# Mutations at the interface of a minibinder and a bacterial glycosyltransferase

The target is a bacterial glycosyltransferase family 2 protein, possibly a single domain of it: MLNPKISIIIPVYNVEKYISQCLDSAINQSLKDIEIIIVDDCGSDNSMDIAYEYAKNDNRIKIIKNSQNMGLFLTRCEGIKSATGEYILNLDSDDFLDLRACEIAYNAIKDGGGGMI

The starting design is a 75-residue minibinder: MKPKEVIMLLKDGALLVITMEQVELDPEEKRKAVEETVKIVDKLYGGKLTEEEKERIRKYLLENGLFIRDYRVIR

A model of the two together, with the target as the first chain:
């Protein structure tokens, strides 16, 4: 299995009102060679029911679960440890991405940020 | 694990790229690297982390041997 270009990390804790818009923005990225890692931080609302429904319909989505609530930074770290992408992009579950965000970010890093001359 | 580059999109359209790595360090170097990492994380959260939150982060970083090596901005 080839490494995806970007791993999108989405920590989830009690965001049932926002998570659909967030996940729509991730699955509809113009850059298709991505993985999407949803990290369940042990919330109590319907957020993860929604997330599992998205995962049924998109095989780029992986769900991992913390053993207990760990807070935002550490939940991101668990996602980062799991990520296989060439680059990792953080996405807050109460926010959303522009359609071309991953494509633009990937190209910008390849063209200007990571190369040696 | 190999160093990982983590992208944060800034509001002005720039990219903040944080390089994280796992490195085996002696105890004193490890402690310093963890403290530097906690300072950077607190700054990213607007200086609003409590001492309890910082302690949880410190323990996690020590246990996983995980540190921020550097960061850069791409415009």
């Amino acid at each position: 299995m080839l490494n995806p270009k970007i791993s999108i990390i989405i920590p989830v804790y009690n965001v049932e009102k926002y998570i659909s818009q967030c996940l729509d923005s991730a699955i509809n990225q113009s850059l298709k060679d991505i993985e999407i890692i949803i990290v369940d931080d042990c919330g109590s609302d319907n957020s993860m029911d929604i997330a599992y429904e998205y995962a049924k319909n998109d095989n780029r989505i992986k769900i991992i679960k913390n053993s207990q609530n760990m807070g935002l930074f550490l939940t991101r770290c668990e996602g980062i440890k799991s990520a296989t992408g060439e680059y990792i992009l953080n996405l807050d579950s109460d926010d959303f991405l522009d359609l071309r965000a991953c494509e633009i970010a990937y190209n910008a890093i390849k063209d200007g940020g990571g190369g040696m001359i | 694990m190999k160093p990982k580059e983590v992208i944060m999109l800034l509001k002005d359209g720039a990219l903040l790229v944080i390089t994280m790595e796992q490195v085996e360090l002696d105890p004193e170097e490890k402690r310093k690297a963890v403290e530097e990492t906690v300072k950077i994380v607190d700054k990213l959260y607007g200086g609003k982390l409590t001492e309890e939150e910082k302690e949880r982060i410190r323990k996690y970083l020590l246990e996983n041997g995980l540190f921020i090596r550097d960061y850069r901005v791409i415009r």

The site combines a target strand, Y87 to N90, with neighbouring helices. The binder's first strand pairs with it through backbone hydrogen bonds from E5 and I7. The binder's two helices cover the target stretch from M70 to K81, while binder L15 and I74 reach a second helical patch around target I109.

Every structure and binding outcome described here is computed rather than measured. Each design is built on and compared with the reference, meaning the best design up to that point.

## 1. Y60→F

The predicted effect of Y60→F on binding is negative. In the binder's second helix, Y60 lies against target M70, L74, C77 and E78 and hydrogen bonds to E78. Phenylalanine keeps the packing but lacks the hydroxyl, so the lost bond is the likely cost. The starting design remains the reference.

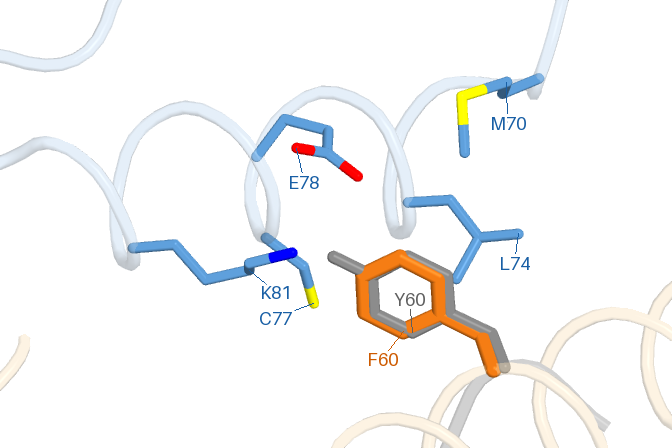
Y60→F beside target M70, L74, C77 and E78, with the old side chain gray, the new one orange and target residues blue. Only one of the repeated predictions is pictured each time, with dashes for its possible hydrogen bonds; some don't hold up in repeat predictions, and the text doesn't count them.

## 2. I7→Y

Consider I7→Y, which greatly worsens predicted binding. This first-strand position keeps its backbone bonds to target I88 and N90, but trades packing against I88 for Y87. Nearby, binder K4 loses its bond to target K81, and binder E5 and L15 lose contact with target Y87 and A105, respectively. The larger ring may be displacing its neighbours. I7 is retained.

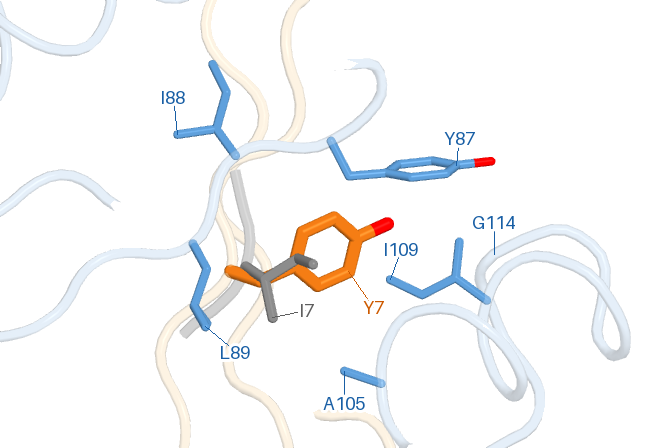
I7→Y with target Y87, I88, L89, A105 and I109.

## 3. K4→M/V6→M/V41→Y

The binder receives K4→M/V6→M/V41→Y, and the computed outcome is a steep decline in binding. In the reference, binder K4 bonds to the target backbone at I80, K81 and A83, binder V6 rests against target I80 and I88, and binder V41 meets target F73. The variant cannot be placed reliably, so its contacts are unknown. Methionine cannot make lysine's side-chain bonds, but added bulk at the other positions could also matter. None is kept.

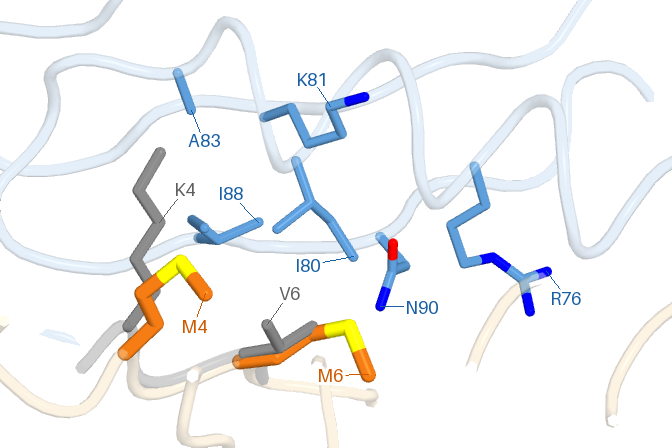
K4→M and V6→M near target I80, K81, A83 and I88.

## 4. K4→R

The K4→R variant is predicted to bind better. Arginine preserves this first-strand position's packing against target I80 and I88, while its hydrogen bonds shift from the backbone of I80, K81 and A83 to that of A83 and G85. Its broad guanidinium group may suit the carbonyls of this target loop better than lysine's amine does. This design becomes the reference.

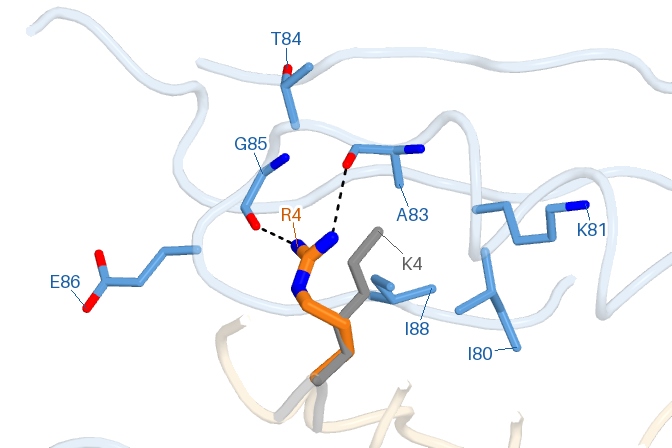
K4→R with target I80, K81, A83, G85 and I88.

## 5. I7→F/L9→F/Y60→N

With I7→F/L9→F/Y60→N, modelled binding drops sharply. On the binder's first strand, F7 adds contacts with target I6, Y87, I88 and A105, and F9 settles against A101 and A105. Binder N60, however, retains only target L74 and loses the E78 bond. That loss plausibly outweighs the new packing, although the mutations are not separated here. The reference is unchanged.

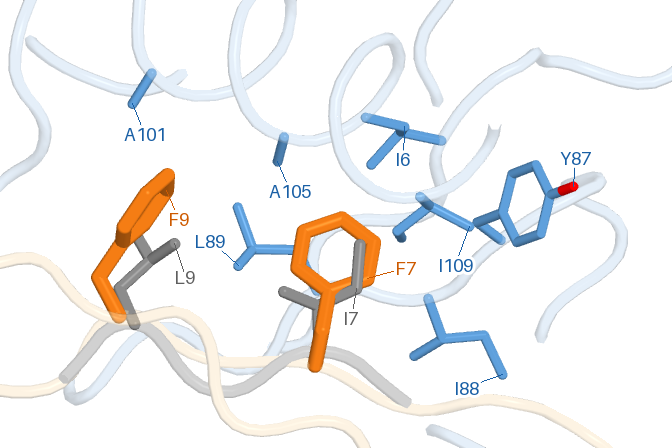
I7→F and L9→F among target Y87, L89, A101, A105 and I109.

## 6. V41→I

The effect of V41→I on computed binding is negative. Either side chain reaches from the binder's first helix to target F73, so the contacts do not explain the decline. There may be little room for an extra carbon, and valine stays.

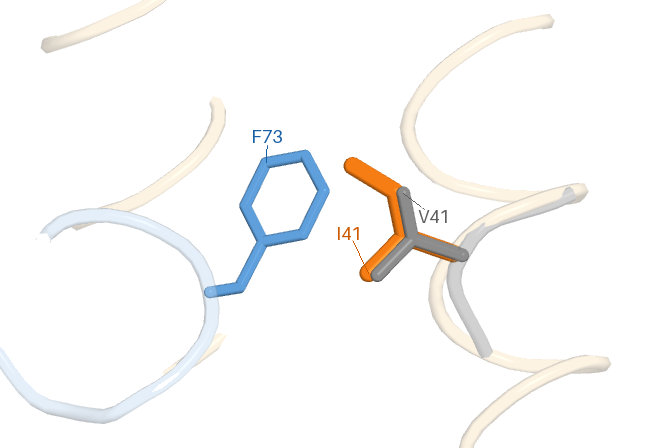
V41→I beside target F73.

## 7. E5→T/I7→F/Y60→W

Consider E5→T/I7→F/Y60→W, which is expected to weaken binding. Binder T5 preserves the strand pairing and the contact with target Y87, while binder F7 adds target I88 and A105. Tryptophan still bonds to target E78 but leaves M70, and binder L15, V17 and Y45 each give up some packing. No single mutation can be blamed, and none is carried forward.

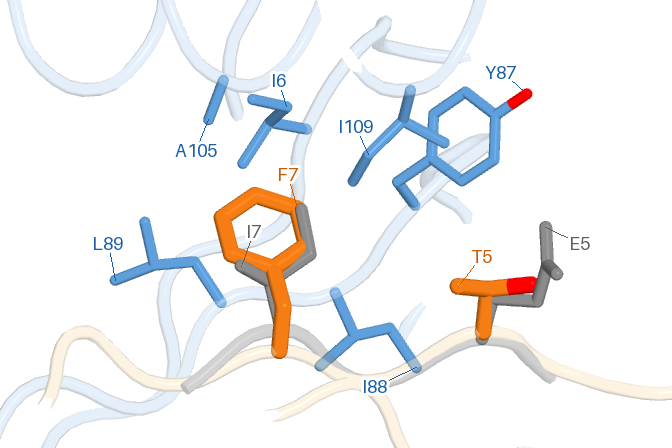
I7→F and E5→T with target Y87, I88, L89, A105 and I109.

## 8. M1→S/L9→Y/R72→Y

The binder is changed by M1→S/L9→Y/R72→Y, and the predicted outcome is an improvement. Binder L9 only grazes target L97 and A101, whereas Y9 nestles against L89, A101 and A105 and hydrogen bonds to the A101 backbone. Binder I7 and I74 also gain target A105 and A108, respectively.

Binder positions 1 and 72 have little or no contact before or after, which makes Y9 the likeliest contributor, though it is not tested alone. All three mutations enter the reference.

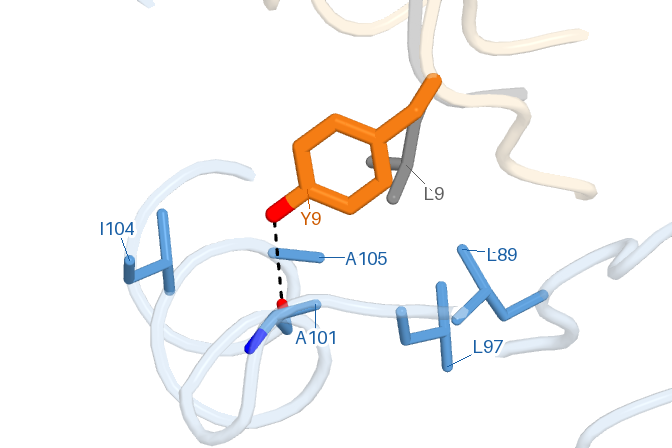
L9→Y with target L89, L97, A101 and A105.

## 9. M20→K/R56→Q/Y60→F

The M20→K/R56→Q/Y60→F variant is predicted to bind far worse. In the reference, binder M20 lies at the fringe of target F73, C77 and I80, and binder R56 brushes target M70 and L74. No dependable arrangement emerges for the variant. A charge near that nonpolar patch may compound the loss of the Y60 hydroxyl. The reference stands.

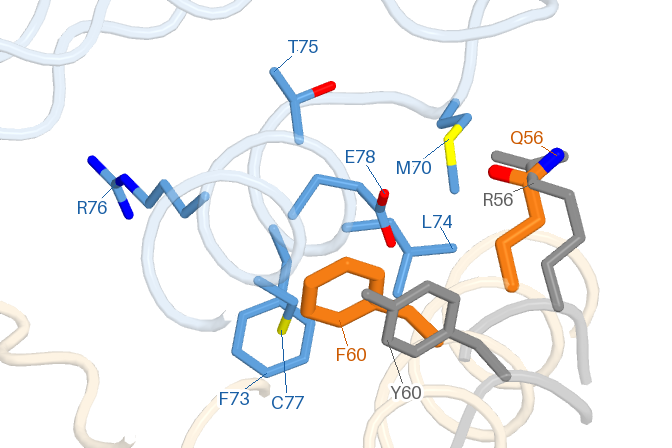
Y60→F and R56→Q, laid onto the reference pose, near target M70, L74, C77 and E78.

## 10. L15→M

With L15→M, modelled binding holds about steady. Both side chains extend from the binder's second strand to target A105, suggesting that either supplies the nonpolar surface needed there. The reference keeps leucine.

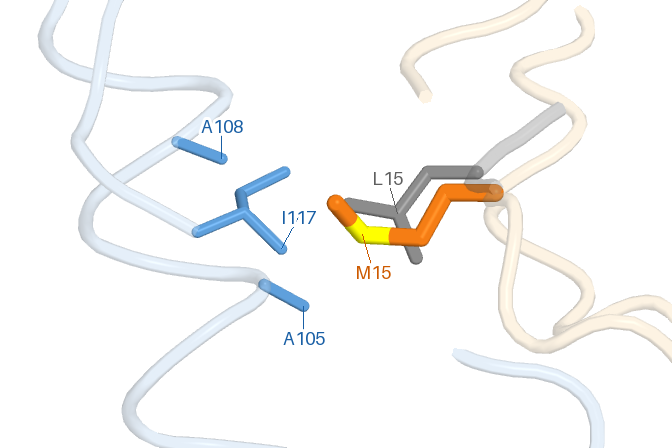
L15→M near target A105 and A108.

## 11. E5→N/I7→Y/L66→E

The predicted effect of E5→N/I7→Y/L66→E is strongly negative. Binder E5 and I7 normally pair with the target strand, and L66, on the binder's third strand, touches target C77. The variant's position on the target is uncertain. I7→Y is already unfavorable alone in design 2 and may account for much of the decline. The mutations are discarded.

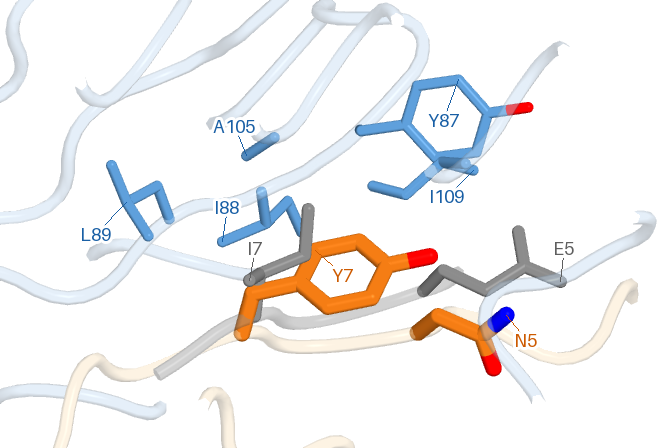
I7→Y and E5→N with target Y87, I88, L89 and I109.

## 12. V6→M/Y9→R/L15→I

Consider V6→M/Y9→R/L15→I, which greatly weakens computed binding. Arginine loses the packing and backbone bond of binder Y9 and merely skims target F96, L97, D98 and A101. Binder M6 keeps target I80 but loses I88, and binder I15 hardly reaches target A105. Nonpolar contact thins at every mutated position, so the cost may be shared. The reference is retained.

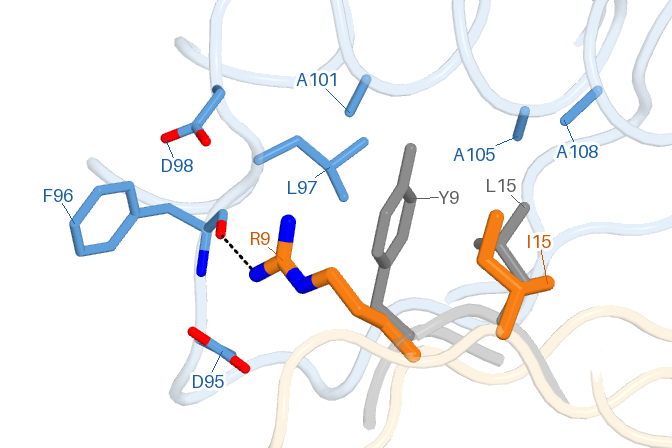
Y9→R and L15→I near target F96, L97, D98, A101 and A105.

## 13. Y60→L

The binder receives Y60→L, and the outcome is a large decline in predicted binding. Leucine touches target L74 but gives up M70, C77 and E78, including the hydrogen bond. Set against the milder loss with phenylalanine in design 1, this suggests that the ring's broad surface matters in addition to the hydroxyl. Y60 stays.

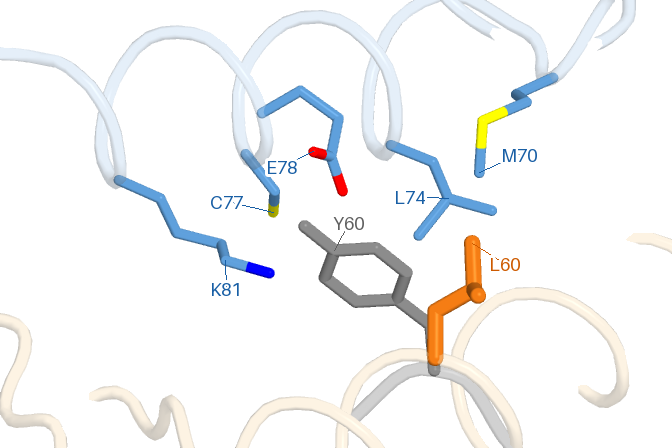
Y60→L with target M70, L74, C77 and E78.

## 14. Y60→F

The Y60→F variant, now built on the reference containing R4 and Y9, is again predicted to bind worse. The ring still covers target M70, L74, C77 and E78 without bonding to E78. The gains elsewhere apparently do not make that bond dispensable, and tyrosine is kept.

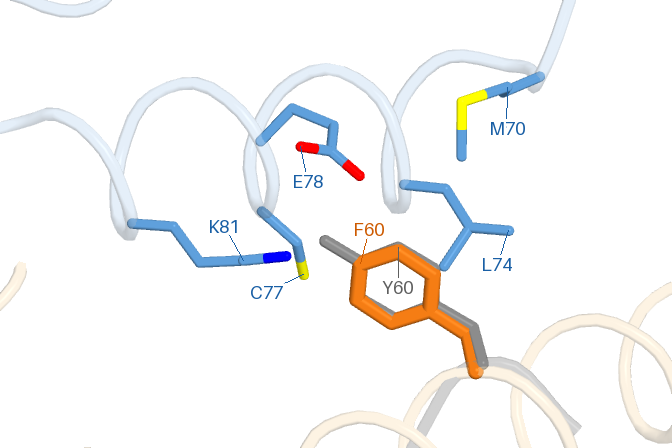
Y60→F among target M70, L74, C77, E78 and K81.

## 15. M8→N

With M8→N, modelled binding rises. Methionine on the binder's first strand makes only glancing contact with target R76 and N90, whereas asparagine hydrogen bonds to N90. A short amide seems better matched to this polar spot, and may reinforce the adjacent strand pairing. N8 joins the reference.

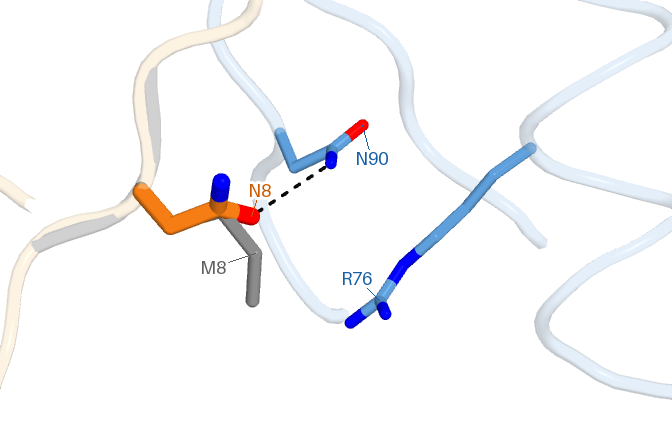
M8→N beside target R76 and N90.

## 16. R4→E

The effect of R4→E on predicted binding is strongly negative. Binder R4 bonds to the backbone of target A83 and G85 and leans on I88, while the variant has no reliable placement. Glutamate cannot donate hydrogen bonds to backbone carbonyls and may be repelled by them, which fits the better results with lysine and arginine. R4 remains.

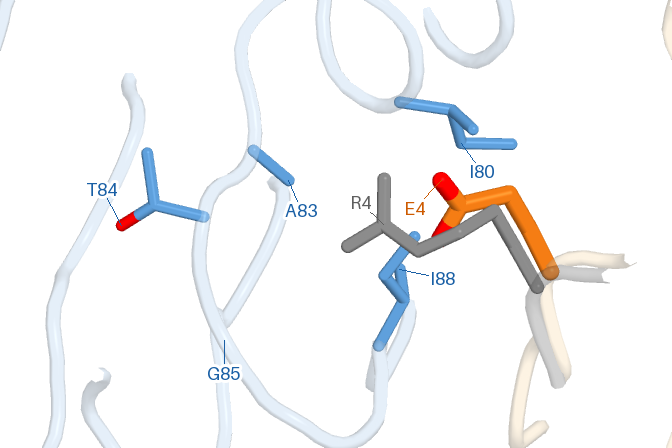
R4→E near target A83, T84, G85 and I88.

## 17. I7→T/Y60→E/L61→F

Consider I7→T/Y60→E/L61→F, which is expected to make binding much worse. Binder T7 keeps the strand pairing but loses target L89 and A105. Binder E60 gives up the tyrosine contacts and brings a negative charge close to target E78. Binder F61 gains target F73 and C77, apparently too little to offset the lost packing and probable repulsion. None is adopted.

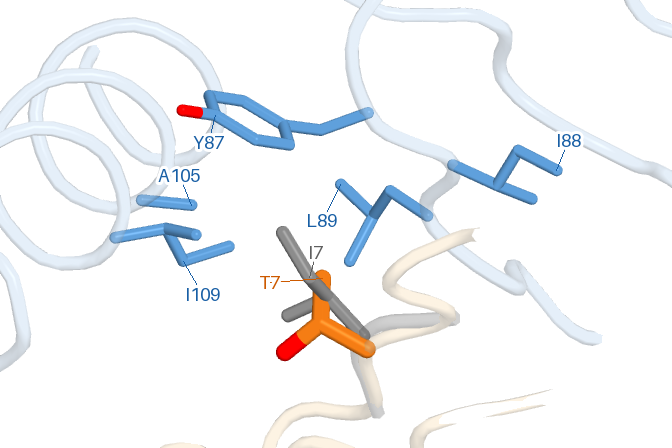
I7→T with target I88, L89, A105 and I109.

## 18. V6→Q/Y45→I/I74→V

The binder is changed by V6→Q/Y45→I/I74→V, and computed binding declines steeply. Binder Q6 keeps target I80 and I88 and adds a bond to N90. In the binder's first helix, however, I45 loses tyrosine's packing against target L72 and F73 and its bonds to R76 and the F73 backbone. Binder V74 leaves target A108 and scarcely reaches I109. Losing Y45 may be the main cost, but it is not isolated. The reference is unchanged.

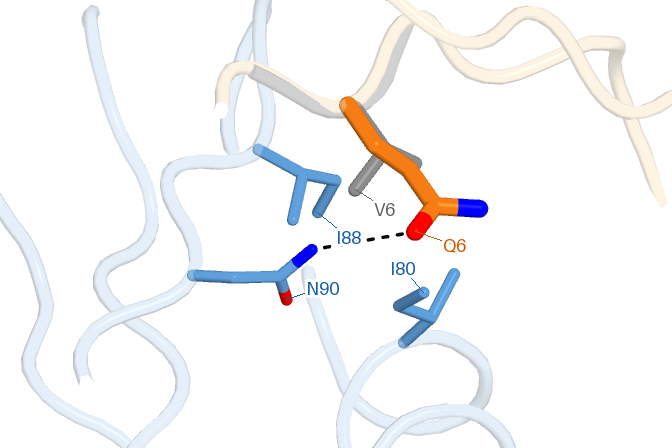
V6→Q with target I80, I88 and N90.

## The final design and what the target favors

The best design carries M1→S/K4→R/M8→N/L9→Y/R72→Y. Its interface is modelled with confidence, and it is predicted to bind far better than the starting design.

Final sequence: SKPREVINYLKDGALLVITMEQVELDPEEKRKAVEETVKIVDKLYGGKLTEEEKERIRKYLLENGLFIRDYYVIR

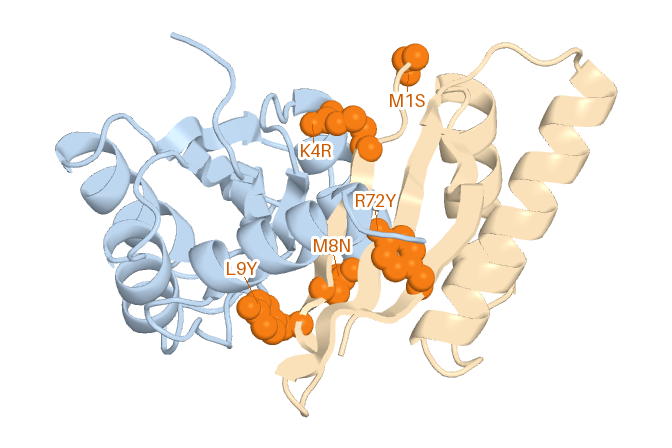
The final complex, with the target pale blue, the binder pale orange and side chains that differ from the start as orange spheres.

The predictions favor a binder strand paired with target I88 and N90, with side chains matched to the surrounding surface. Binder position 4 does best with arginine, donating hydrogen bonds to the target loop at A83 and G85. Compact nonpolar residues suit binder positions 6 and 7, and asparagine at 8 engages target N90. Tyrosine at 9, though introduced with other mutations, appears to suit the small target side chains A101 and A105.

On the binder's helices, the predictions favor tyrosine at 60, for both its ring and its bond to target E78, and valine over isoleucine at 41. Less direct evidence supports tyrosine at 45, against target L72, F73 and R76. On the second strand, binder position 15 accepts leucine or methionine.

The clearest things to avoid in the binder are glutamate at 4, tyrosine at 7, and loss of the hydroxyl or ring at 60. Designs that add contacts in one place while giving up those of Y45 or Y60 are also predicted to bind worse.